# Mutating a minibinder against a PepSY domain-containing protein

Our target is a PepSY domain-containing protein from Bacillales.

Target sequence: MSPNLTLNVVLDIAQQYKNKYELSGDISGDLEGAIRFYSKFDKVNGAVWLVVVNIESNDFFAENEYTIVISDREASVKYIIDPNGHVHSPESKRK

Starting binder: NRRLRLARILALVASPRPRIIRDRDGNRYHIERVAPWIFEVRPLDGGEAQAVMREALGEYFEAAN

The predicted pose of the binder on its target:
């Protein structure tokens, strides 16, 4: 399956999302390691991009990263997976 | 039991054994952890890989090795 988006477009989408919601962390400059394309992932219709964001460790997080899940077809963030493995959508948090 | 299948898959991934799982239809996949909560499953026949949440592994797969 060929992706609709390029790595640089996906990076831009992820960076804009991080800025909009004031999320911390850094996406590694090794983009092929930080950004991965899959034809199928957890409840997203169509292909996805997974963008790994590295964060500083602390006592409340099980892991030192979160993942931004982007729909290739919609060119938009569907949700994130936080450092403890929980799924979050910004639209639900705005209620 | 999906929890037992998950535990067996996690034990397999942590071991030196070949990391092979299979789905309900018997298709075989290589499994690799690519993020703390996300696993890559790649068909042995060379098809496209997919990502699976850790919590869903036992629902769709079982250890084959």
């Amino acid at each position: 399956m060929s992706p609709n988006l390029t790595l640089n477009v996906v990076l831009d989408i992820a960076q804009q999302y991080k800025n909009k919601y004031e999320l911390s962390g850094d996406i590694s400059g090794d983009l092929e390691g930080a950004i991965r394309f899959y034809s199928k992932f957890d409840k997203v219709n169509g292909a996805v991009w997974l963008v790994v964001v590295n964060i500083e460790s602390n006592d409340f997080f099980a892991e030192n990263e979160y993942t931004i899940v982007i729909s290739d077809r919609e060119a938009s963030v569907k949700y994130i997976i936080d450092p403890n493995g929980h799924v979050h959508s910004p639209e639900s948090k705005r209620k | 039991n999906r929890r037992l299948r998950l535990a067996r898959i996690l034990a397999l991934v942590a071991s030196p054994r070949p990391r092979i799982i299979r789905d309900r239809d018997g298709n075989r996949y290589h499994i690799e952890r690519v993020a703390p909560w996300i696993f890559e499953v790649r068909p042995l026949d060379g098809g496209e890989a997919q990502a699976v949440m850790r919590e869903a592994l036992g629902e769709y797969f079982e250890a084959a090795n």

Every structure and outcome we discuss is computed rather than measured, from predicted complexes scored at the interface.

## Step 1: E40K

We begin with binder mutation E40K, which scores below the starting design. The glutamate, on strand 3, rests against target Y38 and hydrogen-bonds to it. Lysine keeps the packing but drops the hydrogen bond, which may explain the loss. The starting design remains our incumbent, the best so far.

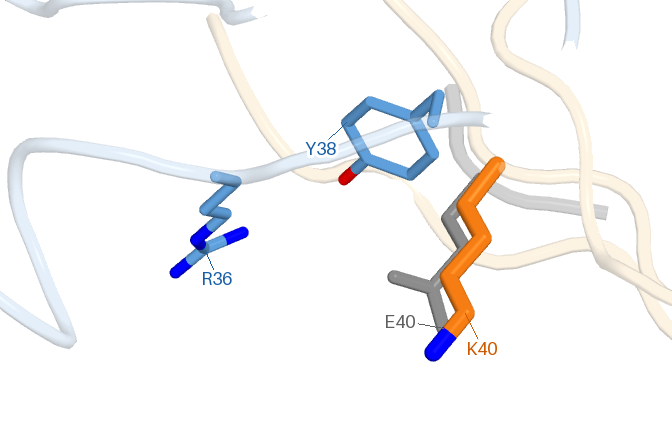
E40K beside target R36 and Y38, with the old side chain in gray, the new one in orange and target residues in blue. In every panel, a dashed line is a polar contact in that particular model; the description keeps to bonds found in a majority of the models.

## Step 2: A51V

A51V, on strand 4, is a predicted loss. The alanine nestles against target Y38 and F41 while its backbone hydrogen-bonds to that of target K40. With valine, the binder cannot be placed reliably, so we can only infer that a branched side chain crowds this close approach.

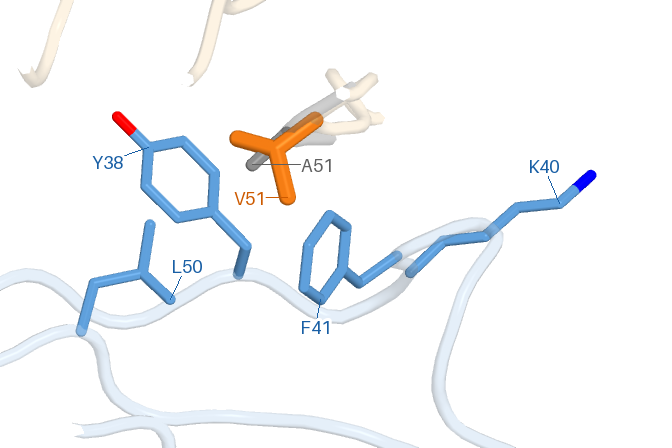
A51V with target Y38, K40, F41 and L50.

## Step 3: A51W

The calculation strongly disfavors A51W. Alanine's packing and backbone pairing give way to an uncertain binding arrangement. Where two backbones come this close, there is probably little room for an indole ring.

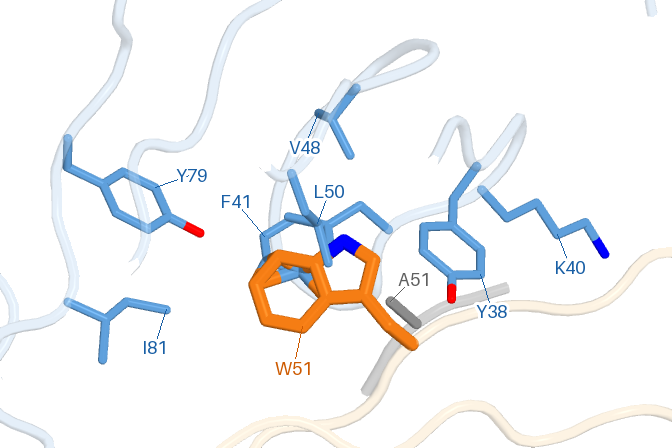
A51W amid target residues including Y38, K40, F41 and L50.

## Step 4: Q50I

Next door on strand 4, Q50I is superior by the score and becomes the incumbent. Both glutamine and isoleucine lie against target K40, so the contacts alone don't explain the gain. Isoleucine may suit the strand conformation, or the hydrocarbon stretch of that lysine.

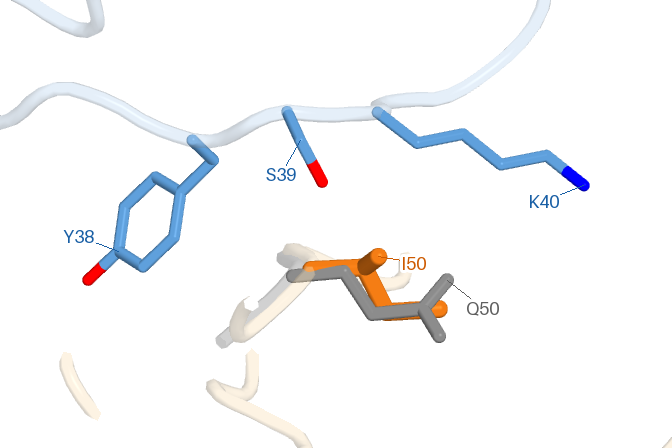
Q50I alongside target Y38, S39 and K40.

## Step 5: E48D

E48D brings a large predicted gain, and we carry it forward with Q50I. Either acid in this binder loop touches target M1 and S39 and hydrogen-bonds to the M1 backbone. The partners don't change, so the cause is unclear. Perhaps aspartate, one methylene shorter, makes the same interactions with less flexibility to give up.

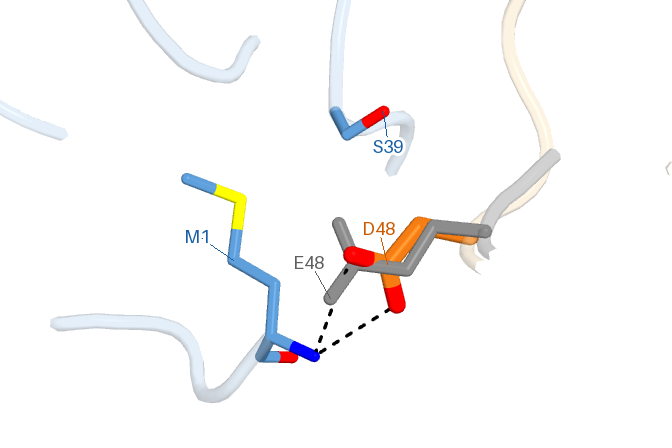
E48D near target M1 and S39.

## Step 6: I38V

I38V scores about level with the incumbent, so we keep isoleucine. From strand 3, it reaches a largely hydrophobic patch of target F41, L50, T67 and I81. The smaller valine reaches only F41 and L50. Meanwhile, binder E40 gains a salt bridge to target R36, which might offset the lost packing.

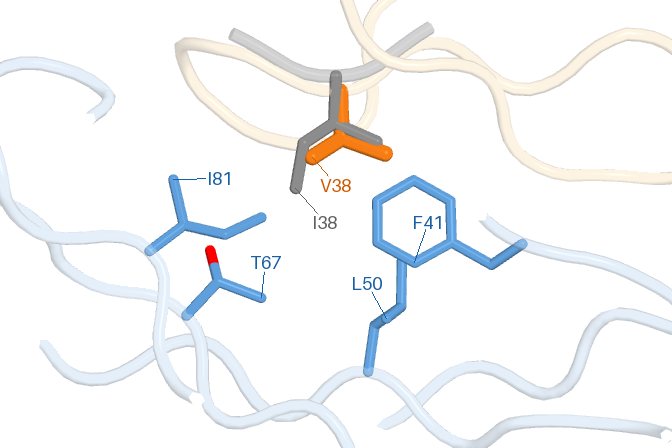
I38V facing target F41, L50, T67 and I81.

## Step 7: P36R

P36R is computed to be favorable, and our incumbent is now P36R/E48D/Q50I. The loop proline leans on target E63 and E65. Arginine gives up E63, keeps E65, and adds two hydrogen bonds: one from its own backbone to E65, and one to the backbone of target P83.

Remember that proline has no backbone NH, whereas arginine offers donors in both backbone and side chain. That plausibly helps here. The salt bridge from binder E40 to target R36 also appears and may contribute.

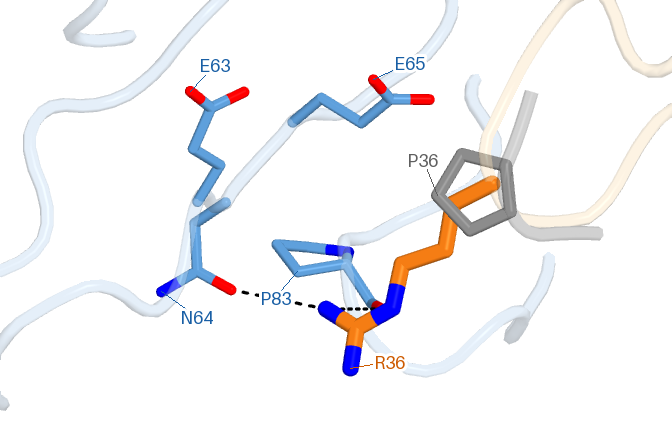
Binder mutation P36R with target E63, N64, E65 and P83.

## Step 8: A51W

On this updated background, A51W scores far below the incumbent. Alanine still meets target Y38 and F41 and pairs with the K40 backbone, while tryptophan again leaves us without a trustworthy complex. The mutations we have kept apparently make no extra room here.

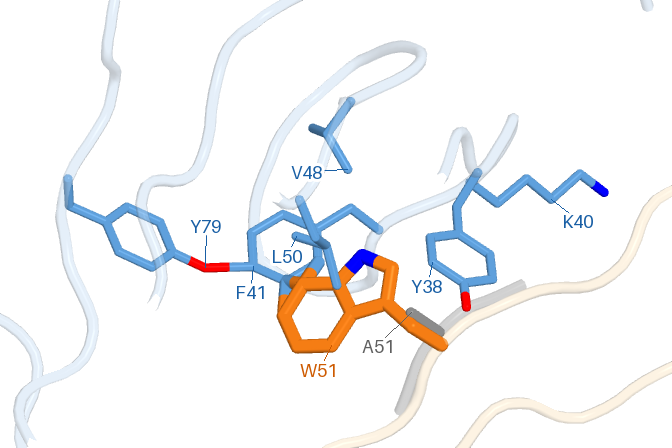
A51W with nearby target residues, including Y38, K40, F41 and Y79.

## Step 9: I38L

With I38L we see a large predicted loss. Leucine retains target F41 and T67 but loses L50 and I81, and binder M53 loses touch with target D42. Notice that leucine is the same size as isoleucine, yet the smaller valine is tolerated. This suggests that shape matters: isoleucine and valine both branch at the beta carbon, and both reach L50.

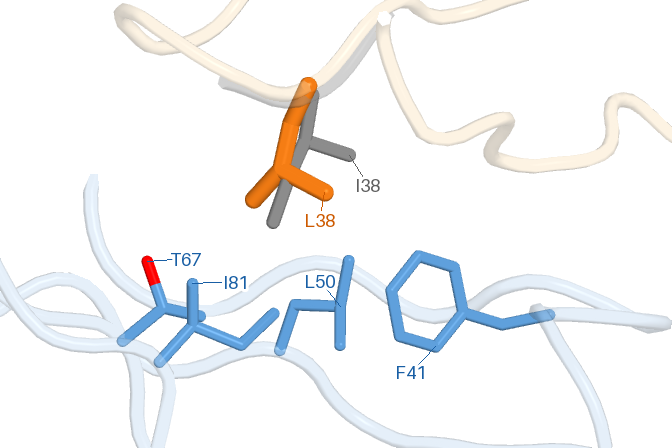
I38L against target F41, L50, T67 and I81.

## Step 10: A14E

A14E leaves the score essentially unchanged, and the incumbent stays. Neither residue at this helix 1 position makes a lasting contact with the target, so the new charge presumably has little to act on.

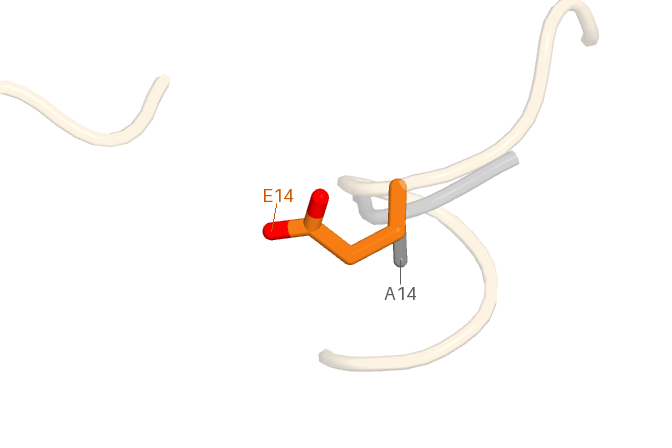
A14E, with no target residue close enough to draw.

## Step 11: E40D

The calculation has no real preference for E40D, and we retain glutamate. Aspartate preserves the salt bridge to target R36, along with the hydrogen bond and packing at Y38, although binder M53 slips away from target D42. A carboxylate seems to serve here at either length.

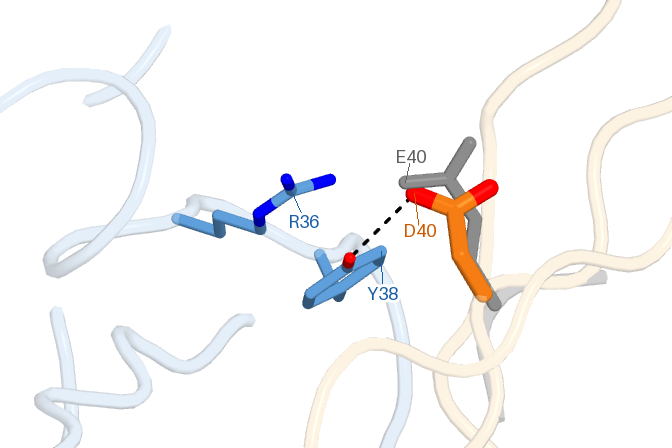
E40D next to target R36 and Y38.

## Step 12: A51M

A51M is far inferior by the score. In place of alanine's snug fit against target Y38 and F41, we get no dependable placement of the binder. Methionine is flexible and unbranched, so the likely problem at this position is added bulk, whatever its shape.

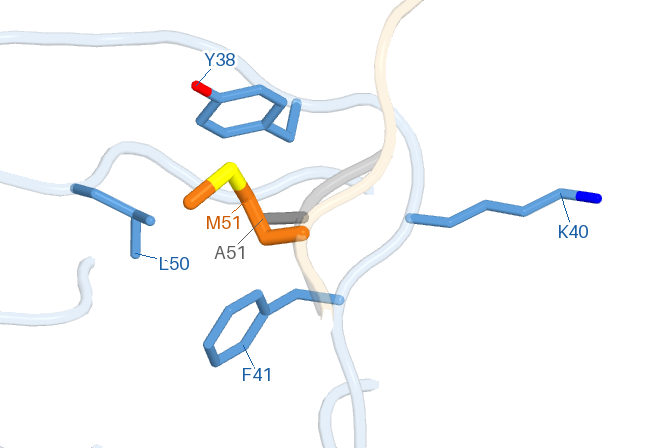
A51M near target Y38, K40, F41 and L50.

## Step 13: A51F

A51F is computed to be highly unfavorable. You might imagine a phenyl ring stacking with alanine's aromatic neighbors, target Y38 and F41, but the model is too uncertain to show any such contact. Every larger residue tried here fares worse, consistent with a tight space beside the paired backbones.

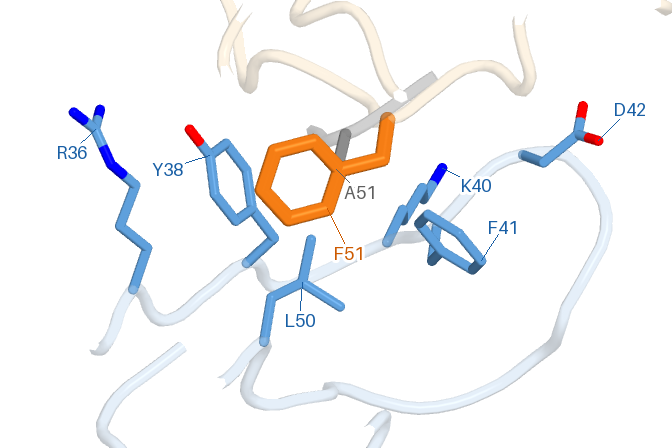
A51F among target residues including Y38, K40, F41 and D42.

## Step 14: I50E

I50E comes out roughly even, so isoleucine stays. Glutamate still lies along target K40, with no salt bridge appearing, and binder M53 loses its contact with target D42. Since an acid does about as well as isoleucine, hydrophobicity or strand preference cannot be the whole story. Its charge might compensate near the lysine, but the contacts don't settle that.

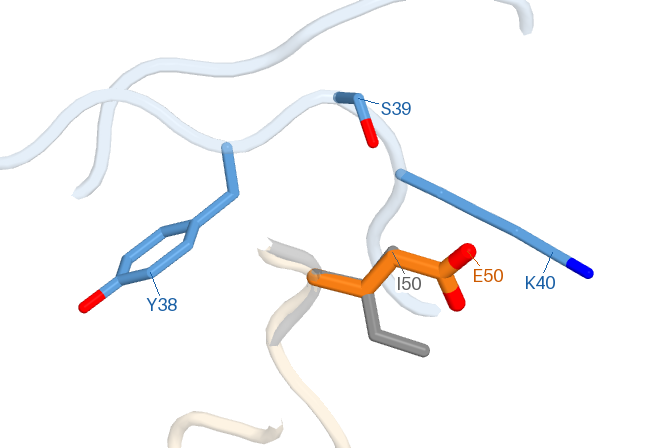
I50E beside target Y38, S39 and K40.

## Step 15: W37Y

W37Y is disfavored by the calculation. This loop tryptophan covers target P83, N84 and G85 and hydrogen-bonds to the P83 backbone. Tyrosine keeps N84 and G85 but loses both interactions with P83. The broader indole, with its NH donor, seems better matched to this stretch.

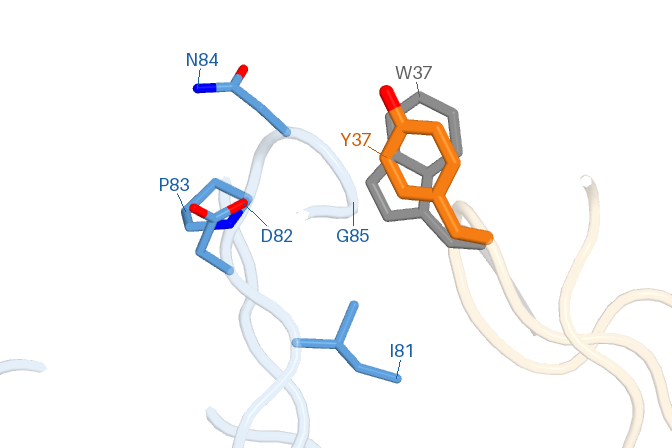
W37Y along target I81, D82, P83, N84 and G85.

## Step 16: D48Y

D48Y scores below the incumbent. Tyrosine keeps the packing against target M1 and the hydrogen bond to its backbone, but trades target S39 for F37. Binder M53 also parts from target D42. With both glutamate and tyrosine inferior to aspartate, we may infer that this loop prefers a short side chain.

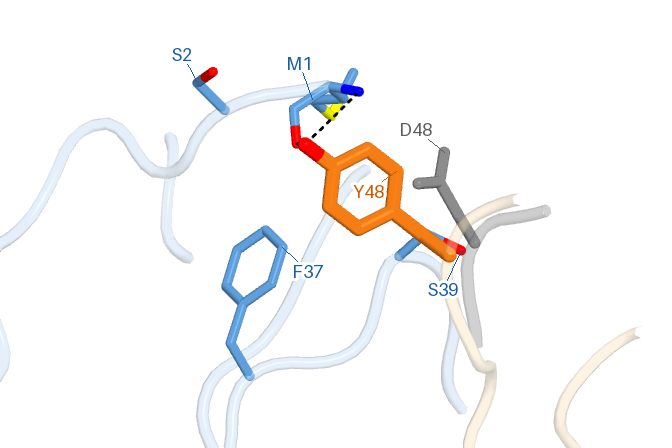
D48Y with target M1, S2, F37 and S39.

## Step 17: E40K

E40K, made on the current incumbent, is a predicted loss. Lysine still touches target Y38 but forfeits the hydrogen bond to it and the salt bridge to target R36. Binder V34, A49 and M53 also lose their packing against target R36, Y38 and D42, respectively. A positive charge near that arginine probably unsettles the surrounding interface.

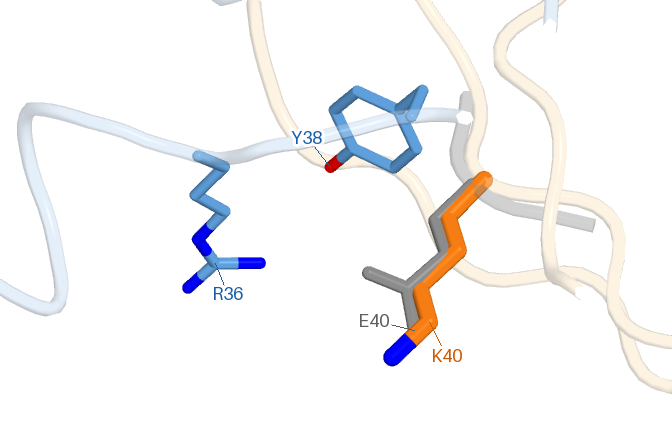
E40K close to target R36 and Y38.

## What this target wants from a binder

Our best design overall is P36R/E48D/Q50I. It scores far above the start, and its interface is predicted with confidence.

Final binder: NRRLRLARILALVASPRPRIIRDRDGNRYHIERVARWIFEVRPLDGGDAIAVMREALGEYFEAAN

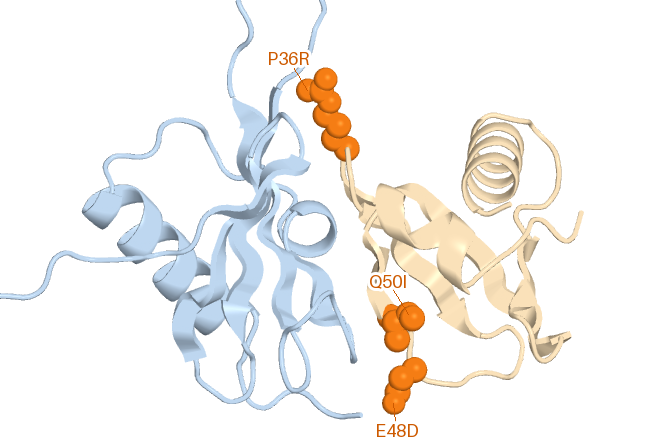
The whole final complex, with the target pale blue, the binder pale orange and the P36R/E48D/Q50I side chains as orange spheres.

At the center of the interface, the predictions favor a precise fit. They want alanine at binder position 51, against target Y38 and F41 and paired with the K40 backbone. At binder position 38, they want isoleucine or valine reaching target F41 and L50. Binder V34, A49 and M53 add contacts, though we have not varied them.

Around that center, they favor either acid at binder position 40 for target R36 and Y38, and aspartate at 48 for target M1 and S39. They also prefer arginine at binder position 36 and tryptophan at 37, both hydrogen-bonding to the backbone of target P83. Binder position 50 accepts isoleucine or glutamate against target K40.

And what should we avoid in the binder? The predictions argue against extra bulk at 51, leucine at 38, lysine at 40, and tyrosine at 37 or 48.